Biochemist: What surface does this antibody Fv cover on its target, a MarR family transcriptional regulator from Bacillus?

Target: MNSYFERVSSNLNHDDLAVLTYLNQNDASIKLKAMSKQEVIEESSKAGMTLSEAAIRKALYRLEALMFIEIVPGSRNHKLMITDFGTSALLSQLERIDS

Starting Fv: VH: EVQLVESGGGLIQPGGSLRLSCAASGLTFSNYEFSWVRQAPGKGLEWVSVIWNQGYRFYADSVKGRFTISRDNSKNTLYLQMNSLRAEDTAVYYCARLLGGFDSWGQGTLVTVSS VL: DIQMTQSPSSLSASVGDRVTITCQASQDIDDRLNWYQQKPGKAPKLLIYDASKLQTGVPSRFSGSGSGTDFTFTISSLQPEDIATYYCQQSYKFPSTFGQGTRLEIK

Predicted complex (target, then binder):
């Protein structure tokens, strides 16, 4: 990826990265594992990182605008997937320990 | 009551290695994220590393490639492996729980890197 | 990296005074600004998180305000036990960064 992608990725804040970690950790890169907004909120609370619904909504809007996440076509609950761009951005910023 | 207790500090020569431990009690350790924060004698606070969401880590540029943060949830323990130590790594090292801010801190353990 | 600048670097005030410390971020950090108190030889103690939220068990004389780049920490009526160094810290982006500290003395 070019230096523009690196600059965009480095501008992601903690909330943006948190949402990406929730999606990536739950394998939400495929339609069957896509997560609703409510599921993302629940994941935040489970991790002790109590992001407000407003903070999560702002992060989702930013991430969708950047094409780091997308809404599953035709989903009734507006289920969310992390894109290949989103995964690359996340892993450029945070080191993952393989489980 | 949440308690964090650091250990493993000491005097080491440049280029040496140390492993710091942070034992946690009074909490469900696996539910929380943790950081190491250090303070050189007479200086301000410097964030060192975070272990986030069980499997994600970030490091300050000054320690990247030399330090490794890890956790063992079965032992309620956070670790900091410090390799290739330098004089500028001399500091009190604190472990801290991230909940809003750093809401719980240990007492710190002193690492002195001197020939 | 987001640079955090505190003002003043040190100050002296009398018991009962209103004390104000400011913190300026090099870029917009929304409300993700925390304040800590550190007494000599002790670990820092969280007082305020997310700019204005009072941590549990912290006396109500401590308060914080601001958003964006400019933040204010206030002690409404200074007490003798408030002798400490105070730090702001942004928790908006990695790496998390602290201000340089403000040393508070009481006359």

Structural biologist: It covers a hydrophobic patch of L17, A18, T21, M49 and L94, flanked by N11 to D15 and the tail from E95 to I97. Numbering is sequential along each chain; binder residues are marked heavy or light, and the rest are the target's. These structures and outcomes come from a prediction model, with no binding measured.

Biochemist: What does heavy N31->D/W52->L do?

Structural biologist: Heavy N31 grazes K46, A47 and G48, while heavy W52, in CDR-H2, spans the hydrophobic patch. The pair is predicted to impair binding severely. No reliable pose emerges; leucine may be too small to replace the indole.

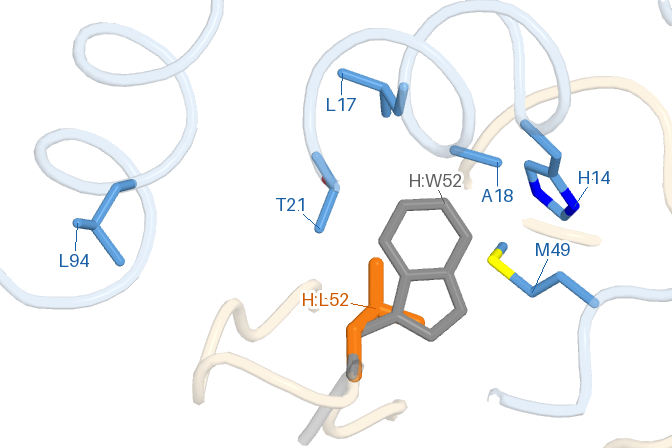
Heavy W52->L near L17, T21 and M49, with the old side chain gray, the new orange and target residues blue. Throughout, dashed lines are the polar contacts of just the one model drawn; the text goes by what most predictions agree on, which may be fewer bonds.

Biochemist: And heavy N53->P/F58->L/G101->P?

Structural biologist: Heavy N53 brushes Q25 and A47, heavy F58 rests against Q93 and L94, and heavy G101 has no stable contact. This is a poorer predicted binder. The leucine keeps only L94, heavy W52 loses L17 and A18, and heavy Y56 trades T21 for L91, suggesting that CDR-H2 sits less snugly.

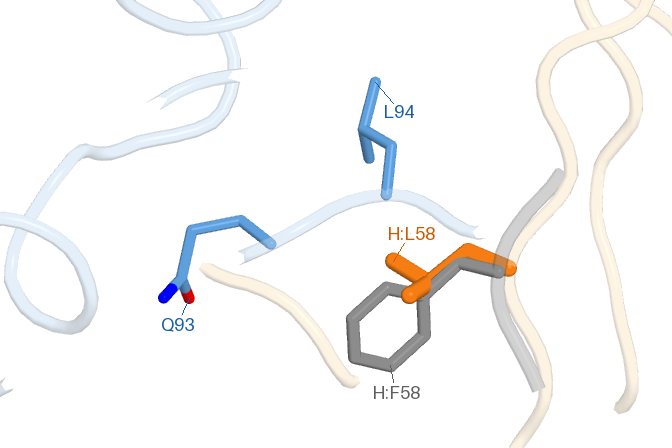
Heavy F58->L beside Q93 and L94.

Biochemist: What about heavy N31->Y/W52->F/N53->T?

Structural biologist: That replaces the central tryptophan and two residues skimming the area around A47. It is computed to be highly unfavorable, with no dependable pose. A smaller ring may underfill the patch, though the other edits could contribute.

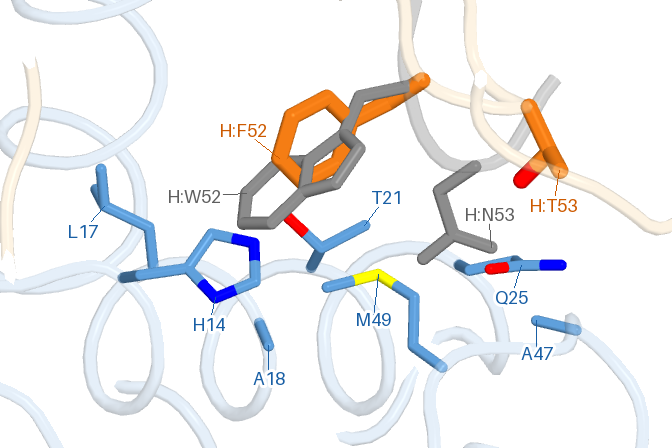
Heavy W52->F/N53->T near L17, T21, Q25 and M49.

Biochemist: Suppose we take just heavy N53->P/G101->P?

Structural biologist: Of the old residues, only heavy N53 reaches the target, lightly. The variant is predicted to impair binding. Neither proline makes steady contact, and heavy W52 again loses L17 and A18, even with heavy F58 intact. Perhaps a proline next door repositions the tryptophan.

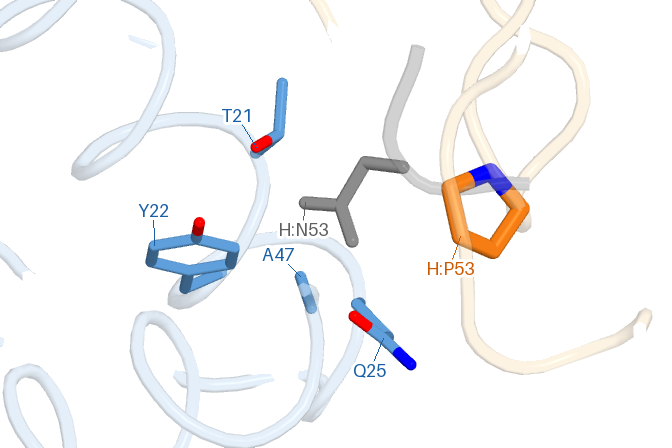
Heavy N53->P near Q25 and A47.

Biochemist: How does heavy I51->P/G55->A with light S91->V fare?

Structural biologist: Heavy I51 grazes I97, while heavy G55 and light S91 make backbone hydrogen bonds to I97 and H14, respectively. The result is a poorer predicted binder. Both bonds survive, and the proline loses the faint I97 contact. That explains little, though proline could strain the strand leading into heavy W52.

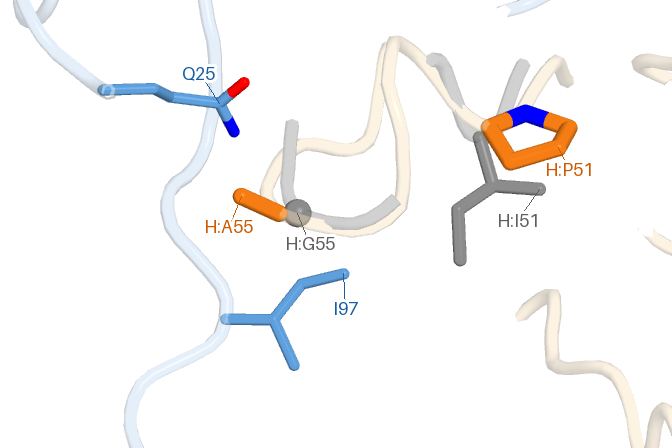
Heavy G55->A/I51->P near Q25 and I97.

Biochemist: What of heavy R57->Q with light D30->W/Y92->S?

Structural biologist: Heavy R57 binds E95 through both backbone and salt bridge, and lies against I97. Light D30 is just within reach of K58; light Y92 hydrogen-bonds to N13 and the H14 backbone. The combination is computed to be very unfavorable. No pose is trustworthy, possibly because both flanks lose polar contacts together.

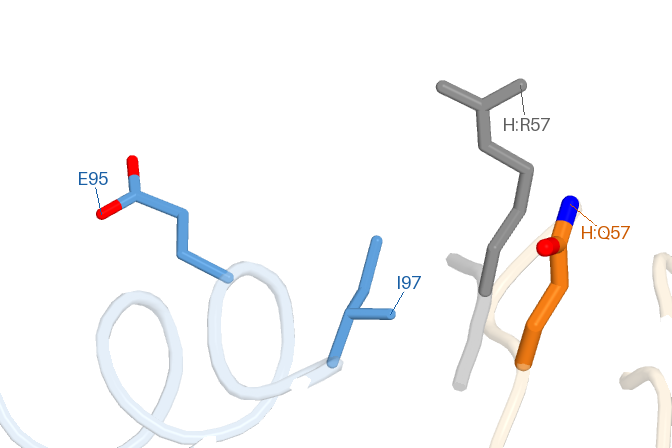
Heavy R57->Q beside E95 and I97.

Biochemist: And heavy Y56->E with light R32->G?

Structural biologist: Heavy Y56 nestles among T21, L90, L94 and R96 and hydrogen-bonds to N24; light R32 pairs with D15. This is a far poorer predicted binder, without a credible pose. A carboxylate probably suits those leucines badly, and glycine cannot form the salt bridge.

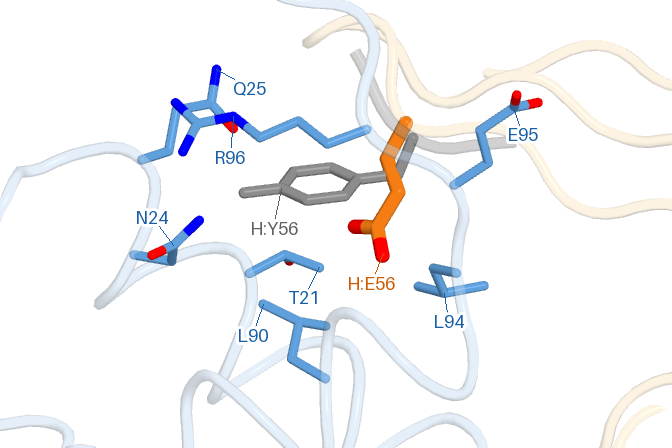
Heavy Y56->E, laid onto the earlier design's pose, near T21, N24, L90 and L94.

Biochemist: What happens with heavy N31->D/G101->P/D103->Q?

Structural biologist: Heavy N31 skims K46 through G48, and the two CDR-H3 residues have no lasting target contact. These edits are predicted to improve binding, and all three enter the baseline. The aspartate still only skims, but heavy Y32 gains G48 and heavy L99 gains M49. CDR-H3 may be better shaped, or the acid may complement K46. Since the aspartate and proline also appeared in poorer variants, their companions there look more suspect.

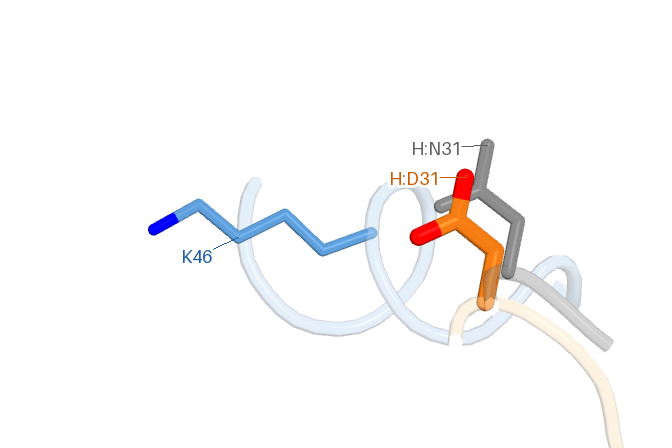
Heavy N31->D beside K46.

Biochemist: From that baseline, what about heavy G55->Q/Y56->S with light F94->I?

Structural biologist: Heavy G55 bonds to the I97 backbone, heavy Y56 sits by L90 and L94, and light F94 covers H14, L17 and L94. The set is computed to be unfavorable. The pose shifts, the I97 bond disappears, serine hardly reaches the target, and isoleucine keeps only H14. Removing two rings likely leaves too much hydrophobic surface uncovered.

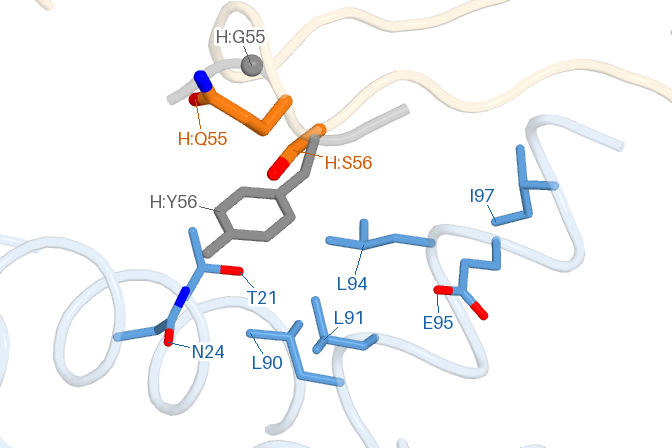
Heavy Y56->S/G55->Q near T21, L94 and I97.

Biochemist: And heavy W52->L with light S52->T?

Structural biologist: Heavy W52 lies across L17, A18, T21 and M49, whereas light S52 has no steady contact. Together the edits are predicted to impair binding. Leucine merely brushes T21, M49 and L94, and threonine stays off the target, so the missing indole is the likely cause.

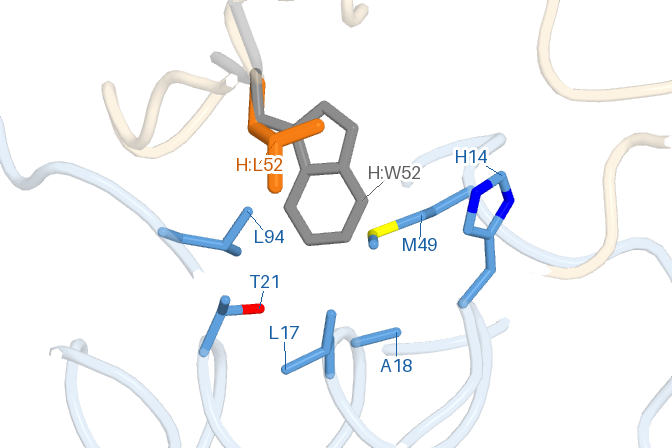
Heavy W52->L among L17, A18, T21, M49 and L94.

Biochemist: What comes of heavy Y56->W with light D30->M/F94->L?

Structural biologist: Heavy Y56 hydrogen-bonds to N24 from its pocket, light D30 now forms a salt bridge with K58, and light F94 reaches H14, L17 and L94. That gives a poorer predicted binder. The new tryptophan adds L91 and E95 but loses the N24 bond, methionine touches K58 without pairing charges, and leucine retains only H14. Heavy W52 also loses A18 and T21. Extra bulk apparently cannot offset those losses.

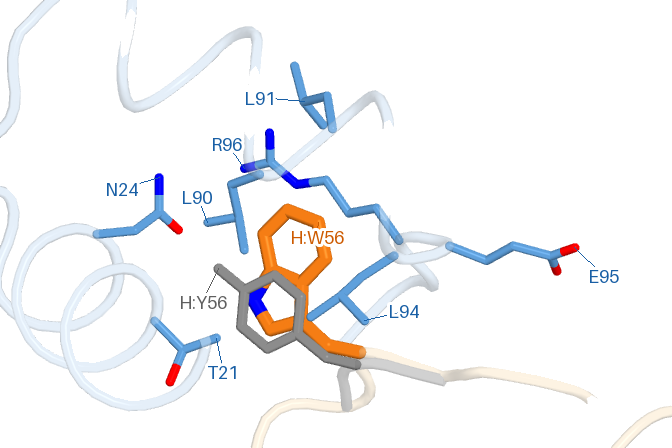
Heavy Y56->W near N24, L90, L91 and L94.

Biochemist: How about heavy D31->Q with light Y92->K?

Structural biologist: Heavy D31 lightly meets K46 through G48; light Y92 lies against N13, hydrogen-bonding to it and to the H14 backbone. The pair is computed to be strongly unfavorable. Glutamine makes the same faint contacts. Lysine keeps the backbone bond but not the N13 bond, and light K93 loses its bond to N11. A weakened polar network may contribute, though the contacts hardly explain so large an effect.

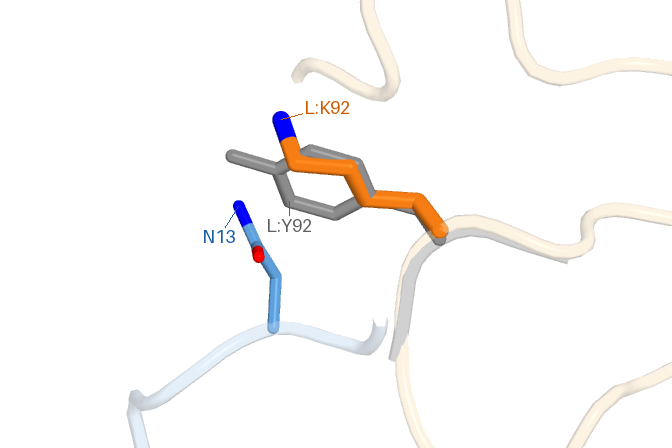
Light Y92->K beside N13.

Biochemist: And heavy Y59->Q with light S96->F?

Structural biologist: Heavy Y59 grazes E95, and light S96, in CDR-L3, makes no regular contact. This is a better predicted binder, so both edits join the baseline. Glutamine lets go of the target, while the new phenylalanine and heavy W52 both meet H14. Aromatic packing around the histidine plausibly outweighs the backbone hydrogen bonds to it that light S91 and light F94 lose, although neither edit appears alone.

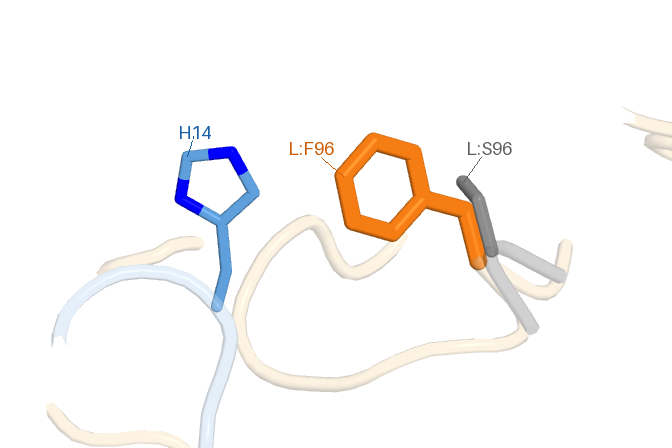
Light S96->F beside H14.

Biochemist: What does heavy G55->E with light S91->R do?

Structural biologist: Heavy G55 has its backbone bond to I97, and light S91 now only brushes H14. The variant is predicted to impair binding. Glutamate keeps that bond and adds a salt bridge to R96, while arginine gains nothing. The contacts don't account for the outcome; the loop may prefer glycine's flexibility, or arginine may fit poorly.

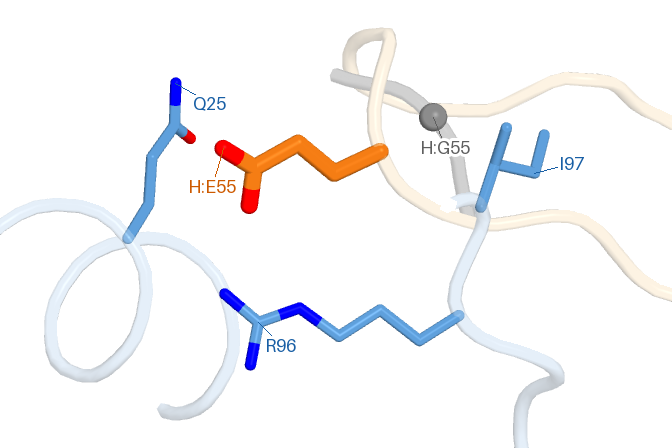
Heavy G55->E near R96 and I97.

Biochemist: What about heavy R57->P with light R32->K/K93->Q?

Structural biologist: Heavy R57 holds E95 and I97, light R32 pairs with D15, and light K93 hydrogen-bonds to N11 and the S10 backbone. Here we get a much poorer predicted binder. Lysine preserves the D15 bridge and glutamine bonds to the N11 backbone, but proline loses the tail contacts, and heavy W52 loses H14 and L94. Proline lacks both the charge and the backbone NH, making it the likeliest cause.

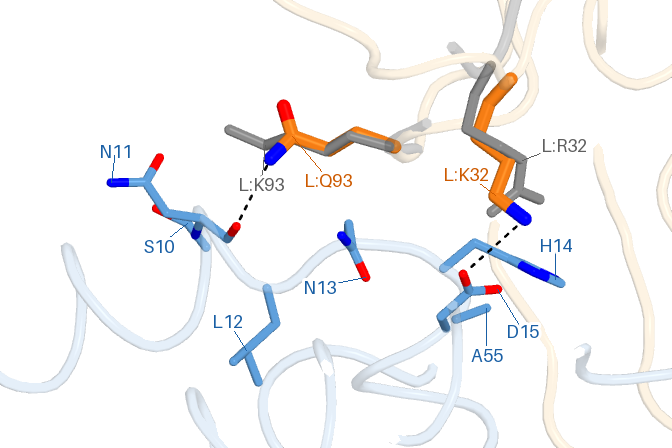
Light K93->Q/R32->K near S10, N11, N13 and D15.

Biochemist: And heavy E33->S/Q54->L?

Structural biologist: Heavy E33 leans on M49, and heavy Q54 on Q25. The edits are computed to be about neutral, so the baseline stays. Serine nearly loses M49, while leucine finds T21, Y22 and A47. Gains and losses may cancel.

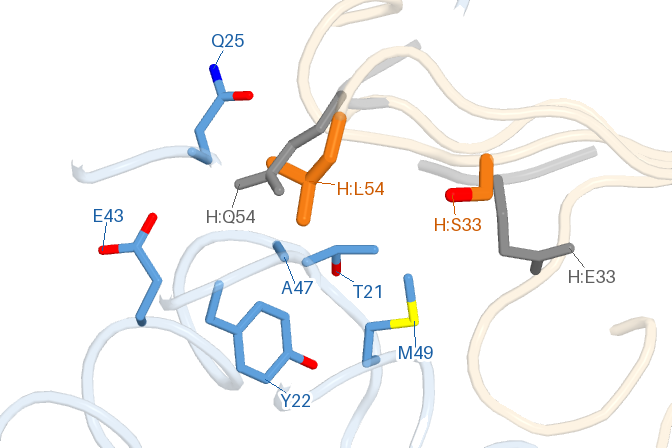
Heavy Q54->L/E33->S near T21, Y22, A47 and M49.

Biochemist: Which design is best overall, and what does this target want?

Structural biologist: It carries heavy N31->D/Y59->Q/G101->P/D103->Q and light S96->F, and is a far better predicted binder than the start, with a confidently modelled interface.

Final Fv: VH: EVQLVESGGGLIQPGGSLRLSCAASGLTFSDYEFSWVRQAPGKGLEWVSVIWNQGYRFQADSVKGRFTISRDNSKNTLYLQMNSLRAEDTAVYYCARLLGPFQSWGQGTLVTVSS VL: DIQMTQSPSSLSASVGDRVTITCQASQDIDDRLNWYQQKPGKAPKLLIYDASKLQTGVPSRFSGSGSGTDFTFTISSLQPEDIATYYCQQSYKFPFTFGQGTRLEIK

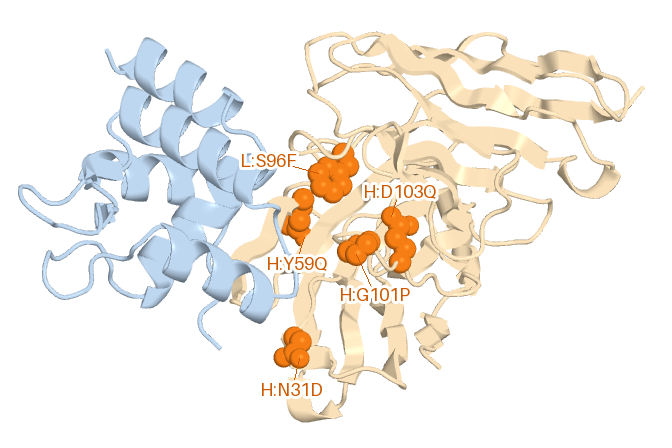
The final complex, with the target pale blue, the binder pale orange and side chains differing from the start as orange spheres.

Structural biologist: The predictions favor an aromatic core: tryptophan at heavy 52 across the hydrophobic patch, tyrosine at heavy 56 between N24 and the leucines, and phenylalanines at light 94 and light 96 around H14. On the flanks they favor glycine at heavy 55 and arginine at heavy 57 along the tail, tyrosine at light 92 and lysine at light 93 along S10 to H14, a positive charge at light 32 for D15, and an acid at light 30 for K58.

Most of this is inferred from grouped edits. It argues against shrinking the core rings, putting proline at heavy 51, 53 or 57, or sacrificing established polar contacts for bulk. The predicted gains come from editing residues with little or no target contact while keeping the core side chains.